# Mutating a minibinder against YceD

The target is the large ribosomal RNA subunit accumulation protein YceD from Pseudomonadota, possibly a single domain of it.

Target sequence: MYINNVKFARSNQQQKGVLDLKKLSRVQEIDDYAGEIDYELVGFVDKLNRPTLSLRVCGTIHTLCQNCLQPMDVAIDNTSRITVFFSEEDLDAALFADSGSGVEDGVVAEEEFDIMQLVEDEIIMLLPYATKHETCVGMSYADKAENPFEVLKKII

Starting binder sequence: RRYKRAMKKLKQLLDLGGPNDEVKLLKQIRAIADILRESTSDERQRRAAEEIEEIADELIAAQ

A model of the two together, with the target as the first chain:
């Protein structure tokens, strides 16, 4: 589903929906997540006259912990504020500006902005951590020497 | 676009990873790196995200 994100914001438009996690292929690639997730996208203009989107994503995620095989029901309720900028340069400037911009999240103005990708990306970022449900932490003496997540940290 | 949000999430996931890693956590990291890659026009950042995806793929395949 596509919108003009500037017009959506300036017209105070609203779009609601419900997504079935079983139908989200990118979510299913990670694990066998189940549940229905409600979303609400609301457009407005912020105090600096910038087009802005508020995305709320909420619901209950049903899954199994792969380590303990116990059912996990995790409630999510997250609201993201996304500022719309008219160029990549303006977006980069706002994101790299220290404390003064107040922008945590941004997109560039688009006449055909994909809402479903926005919502699915948000869901992916909210998926529960399997290791936090498991109280076990790394125990092996040898495992410390070749932690693959340390290799990945060096790239960023 | 969503670069800063995705990077924050990626750092959180990488801090949780340890020797007792899960394929599920690696798949989450790969999905976040995909979001990062599509969220930036900077070639260095895009290549870094691609490298994370490749390494995560290799680690998942080794499981």
């Amino acid at each position: 589903m596509y919108i003009n994100n500037v017009k959506f914001a300036r017209s105070n438009q609203q779009q609601k929906g419900v997504l079935d996690l079983k139908k989200l292929s990118r979510v299913q690639e990670i694990d066998d997540y189940a549940g229905e997730i409600d979303y609400e996208l609301v457009g407005f203009v912020d105090k600096l006259n910038r087009p802005t989107l508020s995305l709320r994503v909420c619901g209950t995620i049903h899954t199994l912990c792969q380590n303990c095989l116990q059912p996990m029901d995790v409630a999510i309720d997250n609201t993201s504020r996304i500022t719309v900028f008219f160029s990549e340069e303006d977006l980069d400037a706002a994101l790299f500006a220290d404390s003064g911009s107040g922008v945590e999240d941004g997109v560039v103005a688009e006449e055909e902005f994909d809402i479903m990708q926005l919502v699915e990306d948000e869901i992916i970022m909210l998926l529960p951590y399997a290791t936090k449900h498991e109280t076990c932490v790394g125990m092996s003496y040898a495992d410390k020497a070749e932690n693959p997540f340390e290799v990945l940290k060096k790239i960023i | 676009r969503r670069y800063k949000r995705a990077m924050k999430k990626l750092k959180q996931l990488l801090d949780l990873g340890g020797p007792n890693d899960e394929v599920k956590l690696l798949k989450q990291i790969r999905a976040i790196a995909d979001i990062l890659r599509e969220s930036t026009s900077d070639e260095r950042q895009r290549r870094a995200a691609e490298e994370i995806e490749e390494i995560a793929d290799e680690l998942i395949a080794a499981q």

The binder has 63 residues and three helices. Its site on the target includes acidic Asp105 and Glu122, nonpolar surfaces around Ile30, Leu95 and Met125, and a largely hydrophobic stretch from Pro148 to Ile156. All structures and outcomes here are computed predictions, untested by experiment. Each mutant is made from, and compared with, the best binder so far, called the working design.

## Lys4Arg

Lys4, in binder helix 1, rests against target Leu95. Does the Lys4Arg mutant hold the target more tightly?

Prediction: Seemingly not; its grip stays similar. Arginine keeps that contact and adds hydrogen bonds to the target backbone, but losses elsewhere may offset them. Lys4 stays.

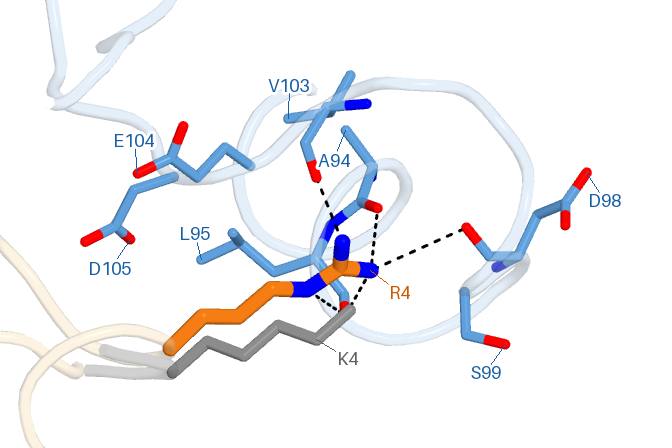
Lys4Arg near target Ala94, Leu95 and Val103, with the old side chain gray, the new one orange and target residues blue. In every panel, a dashed line is a polar contact in that particular model; some don't hold up in repeat predictions, and the text doesn't count them.

## Gln45Arg

Gln45, in binder helix 3, only grazes target Phe96. Does the binder bind better with Gln45Arg?

Prediction: Yes, better. Arginine lies against Phe96, though that contact alone may not explain the gain. The mutation joins the working design.

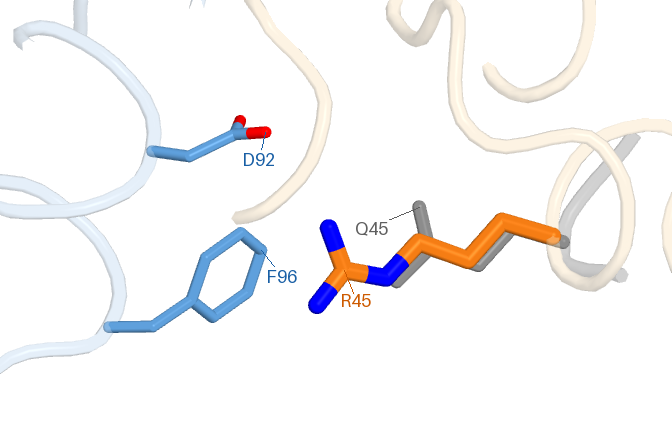
Gln45Arg beside target Asp92 and Phe96.

## Arg5Glu and Lys27Met

In binder helix 1, Arg5 forms a salt bridge with target Glu122, hydrogen-bonds to Ser80 and touches Met125. Lys27, in helix 2, meets target Ile30. Is binding lower or higher after Arg5Glu and Lys27Met?

Prediction: Much lower, and the model cannot place the binder reliably. Glutamate probably repels the acidic patch, although the two mutations are not separated. Both are discarded.

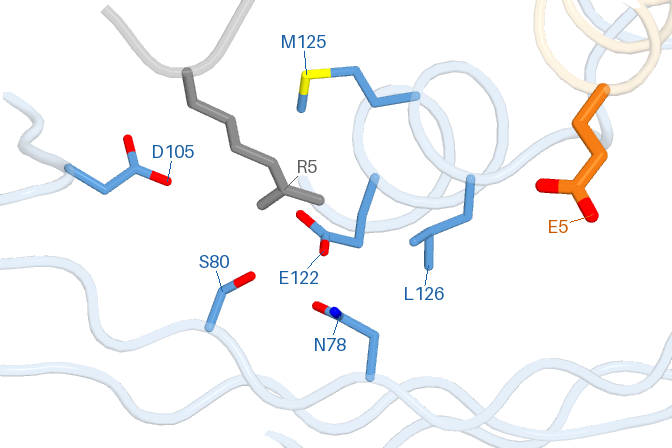
Arg5Glu laid onto the earlier design's pose, near target Ser80, Asp105 and Glu122.

## Leu25Val and Ile35Val

In binder helix 2, Leu25 contacts target Phe149, and Ile35 contacts target Asp121 and Ile124. Tighter or looser binding after both become valine?

Prediction: Neither, really. Val25 meets target Tyr129 instead, and Val35 retains only Asp121. New packing elsewhere may compensate for the shorter side chains. Neither is kept.

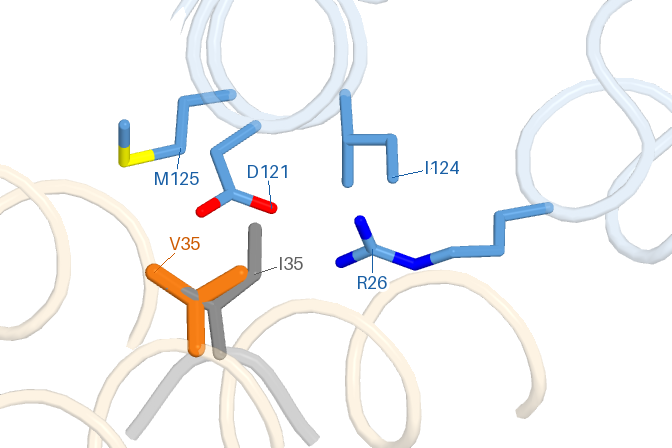
Ile35Val with target Asp121 and Ile124.

## Arg45Tyr

Binder Arg45 lies against target Phe96. Does the Arg45Tyr mutant outperform the working design at binding?

Prediction: No, it underperforms. Tyrosine contacts target Ile155 and Ile156 instead, and binder Ile32 loses target Ile124. The bulky ring may disturb how the helices sit. Arg45 stays.

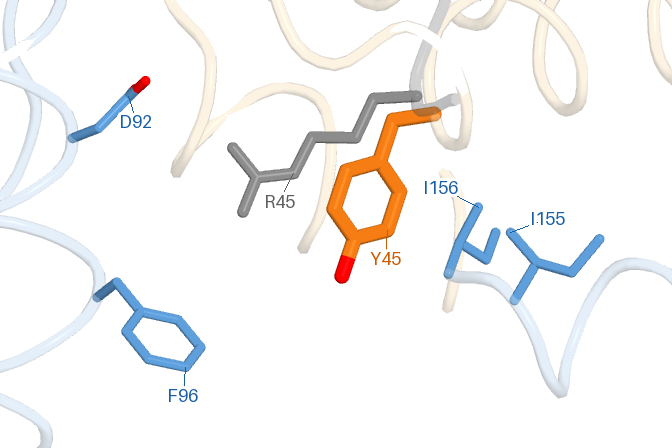
Arg45Tyr with target Phe96, Ile155 and Ile156.

## Arg2Val

Arg2, in the binder's opening loop, forms salt bridges with target Asp105 and Glu122 and packs against Ile82, Leu118 and Met125. Does Arg2Val make the binder stick better?

Prediction: No, it makes binding far worse. Valine still touches Ile82, Asp105 and Met125, but the salt bridges vanish and the binder shifts. Either lost charge or valine's branching beside the backbone could matter; this mutant alone cannot tell them apart. It is dropped.

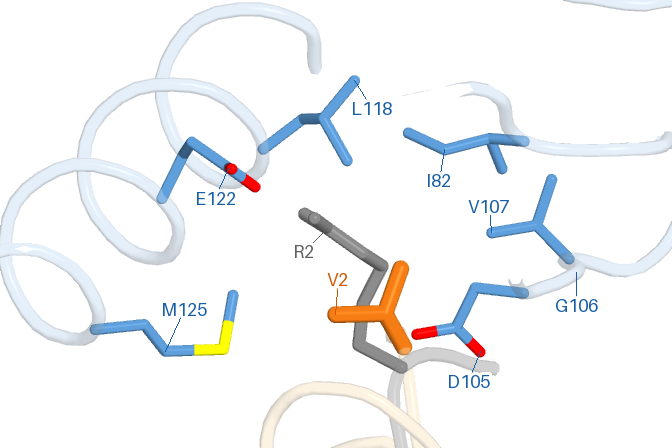
Arg2Val among target Ile82, Asp105, Glu122 and Met125.

## Leu26Met

Leu26, in binder helix 2, leans on target Phe149. Does the Leu26Met mutant hold on more tightly?

Prediction: Seemingly not; its grip is much the same. Methionine also reaches target Leu152, but either hydrophobic side chain appears adequate. Leu26 stays.

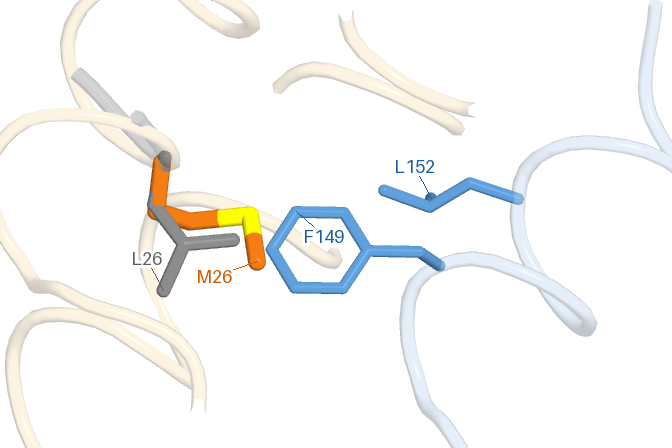
Leu26Met beside target Phe149 and Leu152.

## Arg45Glu

Arg45Glu reverses the charge of the binder residue resting on target Phe96. Does the binder bind better with it?

Prediction: No, about the same. Glutamate makes no lasting target contact, so neither positive charge nor Phe96 packing seems essential here. The contacts leave arginine's advantage over glutamine unexplained. Arg45 is retained.

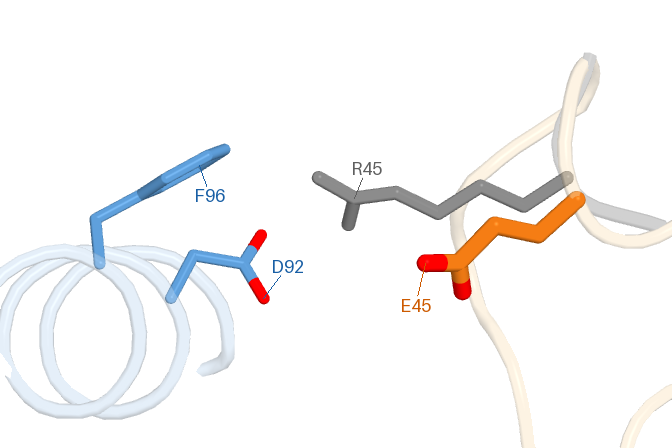
Arg45Glu near target Asp92 and Phe96.

## Ala6Met and Leu59Met

Ala6, in binder helix 1, brushes target Met125, while Leu59, in helix 3, contacts target Pro148. Is binding lower or higher after both become methionine?

Prediction: Neither; essentially the same. Met6 packs against Met125, and Met59 adds target Phe149. However, the binder shifts, bringing its Asp15 near target Glu150, where repulsion may cancel any benefit. Neither mutation is kept.

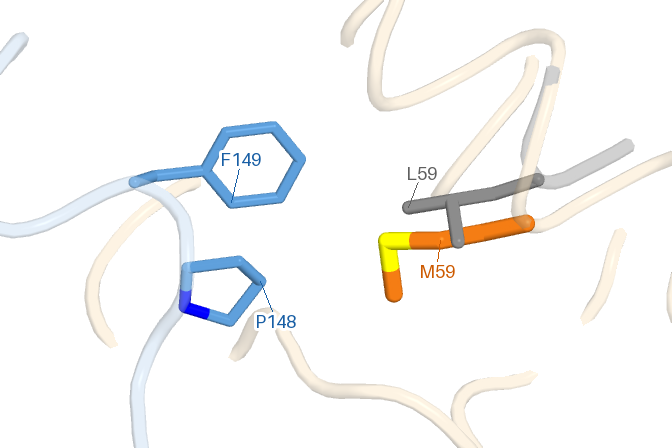
Leu59Met with target Pro148 and Phe149.

## Lys27Arg

Binder Lys27 rests on target Ile30. Tighter or looser binding after Lys27Arg?

Prediction: Neither, really. Arginine makes the same contact, plausibly because both residues offer a long nonpolar stem beneath a positive tip. Lys27 stays.

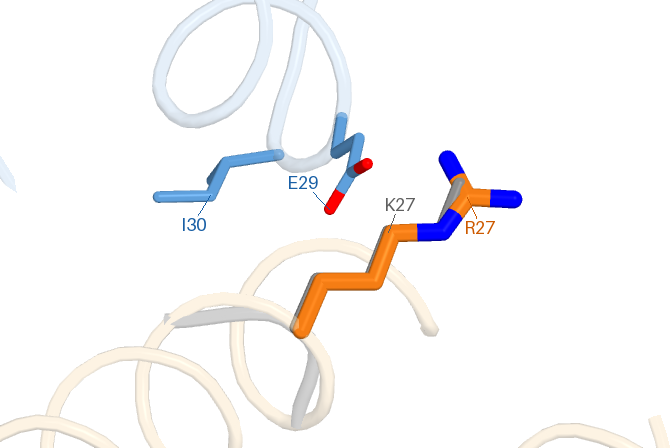
Lys27Arg beside target Glu29 and Ile30.

## Arg2Gly

Arg2Gly removes the binder side chain that pairs with target Asp105 and Glu122. Does this mutant outperform the working design at binding?

Prediction: Yes, it outperforms. Glycine hardly contacts the target, but the backbones of binder Tyr3 and Lys4 gain hydrogen bonds to Asp105. Since glycine also gives up the salt bridges, valine's failure more likely reflects its shape: a flexible residue may let this loop settle where a branched one cannot. Arg2Gly joins Gln45Arg in the working design.

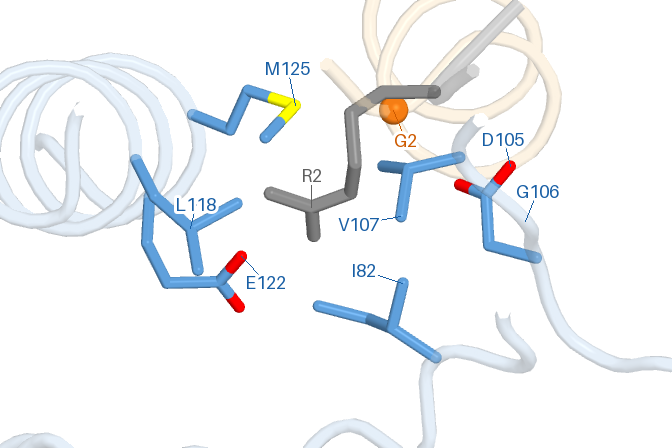
Arg2Gly among target Asp105, Glu122 and Met125.

## Pro19Arg

Pro19, in the loop between binder helices 1 and 2, sits against target Pro148. Does Pro19Arg make the binder stick better?

Prediction: No, it makes binding worse. Arginine only skims target Lys132 and Tyr141, and binder Gly17 loses its backbone hydrogen bond to target Asn147. A long, charged side chain may unsettle this loop. Pro19 stays.

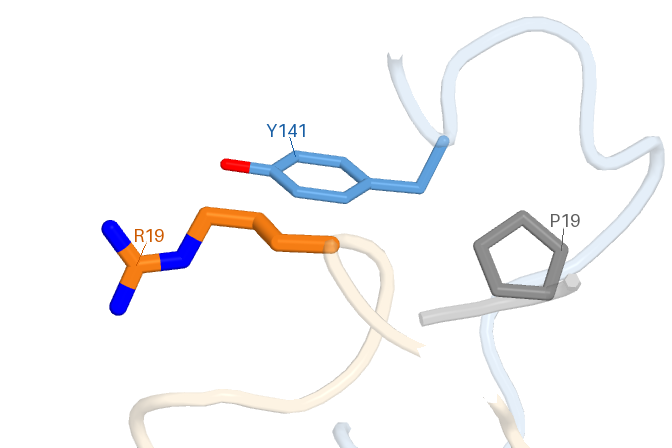
Pro19Arg near target Tyr141, with the old binder laid onto the new pose.

## Ile52Thr

Ile52, in binder helix 3, nestles against target Leu152, Ile155 and Ile156. Does the Ile52Thr mutant hold on more tightly?

Prediction: Seemingly not; its grip loosens. Threonine scarcely reaches Leu152 and Ile155, and is probably too small and polar for this hydrophobic surface. Ile52 stays.

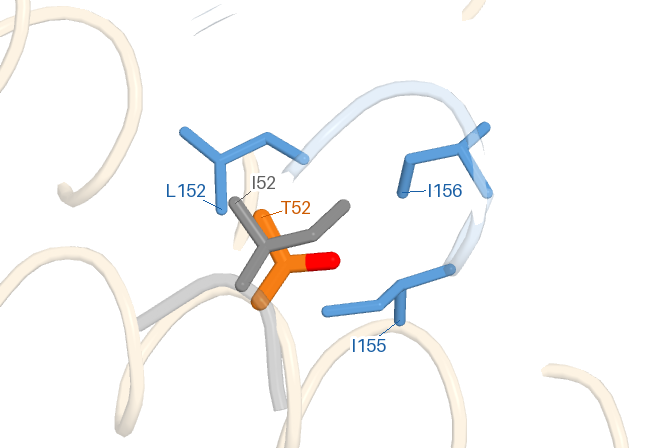
Ile52Thr with target Leu152, Ile155 and Ile156.

## Gly17Ser and Lys27Phe

The backbone of binder loop residue Gly17 hydrogen-bonds to target Asn147. Binder Lys27 touches target Ile30 and now hydrogen-bonds to the Glu29 backbone. Is binding better with Gly17Ser and Lys27Phe?

Prediction: No, far worse. Phenylalanine keeps the Ile30 contact, but both hydrogen bonds disappear and the binder shifts. The loop may need glycine's backbone freedom, though either mutation could be responsible. Both are discarded.

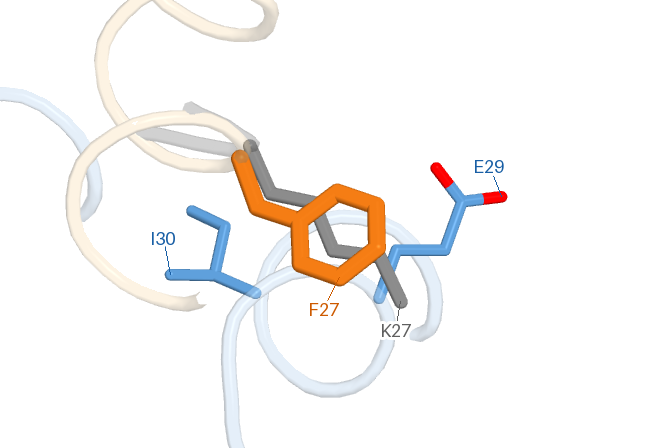
Lys27Phe beside target Glu29 and Ile30.

## Pro19Ile

Binder Pro19 contacts target Pro148. Is binding lower or higher after Pro19Ile?

Prediction: Neither; essentially unchanged. Isoleucine merely grazes target Lys144, so the Pro148 contact seems dispensable. Binder Gly17 keeps the hydrogen bond it loses with arginine at position 19, which may explain the difference. Pro19 is retained.

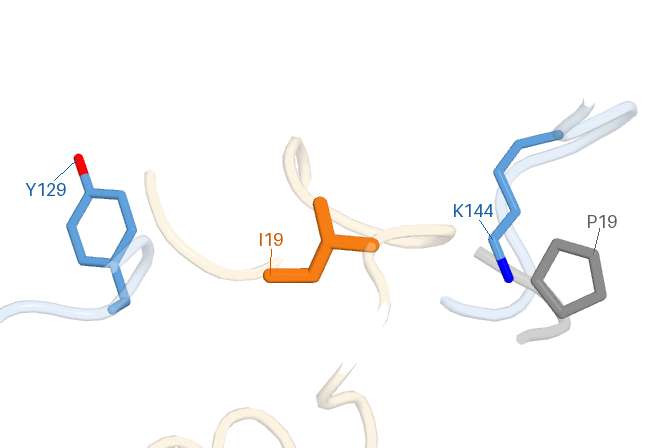
Pro19Ile near target Tyr129 and Lys144, with the old binder laid onto the new pose.

## Leu14Ile and Leu16Ala

In binder helix 1, Leu14 contacts target Phe149, Leu152 and Lys153, while Leu16 meets target Tyr129. Tighter or looser binding after Leu14Ile and Leu16Ala?

Prediction: Tighter. Ile14 trades Phe149 for target Ile156, and Ala16 still touches Tyr129, now joined by binder Leu25. This repacking may outweigh a lost salt bridge between binder Asp15 and target Lys153, but neither mutation can be credited alone. Both are kept.

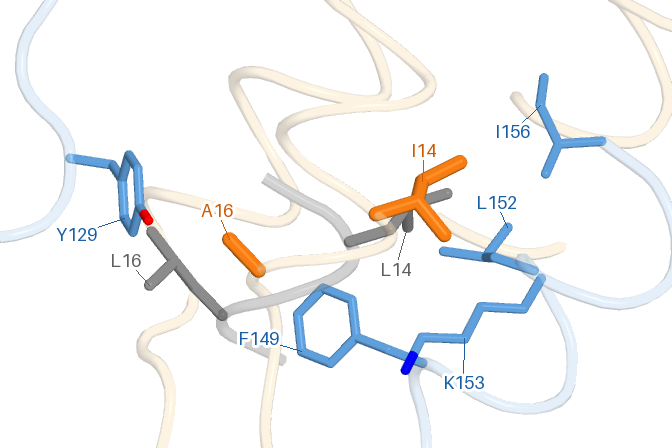
Leu14Ile and Leu16Ala with target Tyr129, Phe149, Leu152, Lys153 and Ile156.

## The resulting design

The best design carries Arg2Gly, Leu14Ile, Leu16Ala and Gln45Arg. It is predicted to bind far better than the starting binder, with a confidently modelled interface.

Final sequence: RGYKRAMKKLKQLIDAGGPNDEVKLLKQIRAIADILRESTSDERRRRAAEEIEEIADELIAAQ

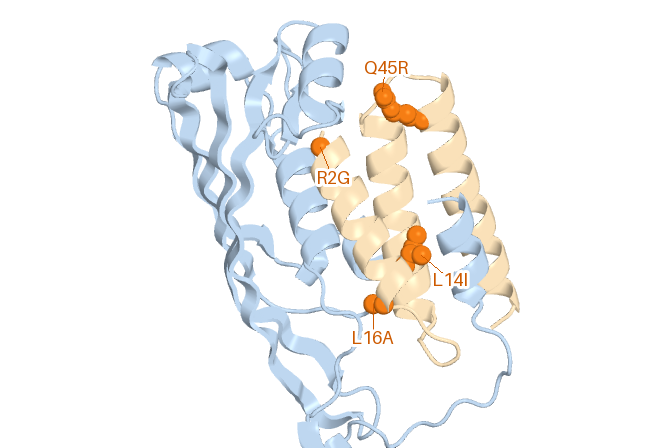
The final complex, with the target pale blue, the binder pale orange and side chains that differ from the start as orange spheres.

## What this target wants from a binder

The predictions favor hydrophobic coverage of the target's Pro148 to Ile156 stretch, supplied by binder Ile14, Leu25, Leu26, Ile29, Ile52, Ile55 and Leu59. Ile14 is favored together with a small Ala16 beside target Tyr129. Binder Ile32 and Ile35 cover target Met125 and Ile124.

At target Asp105 and Glu122, the favored arrangement is a positive Arg5 on the binder, with a flexible Gly2 that may help the nearby backbone form hydrogen bonds. Binder position 45 does well with arginine, which ends up paired with target Asp92, although glutamate performs similarly. Position 27 accepts lysine or arginine, and position 19 proline or isoleucine.

The predictions argue against valine at binder position 2, arginine at 19, tyrosine at 45 and threonine at 52. They also disfavor Arg5Glu with Lys27Met, and Gly17Ser with Lys27Phe, so preserving the Arg5 salt bridges and the Gly17 backbone hydrogen bond looks prudent. Extra contacts alone do not reliably improve predicted binding.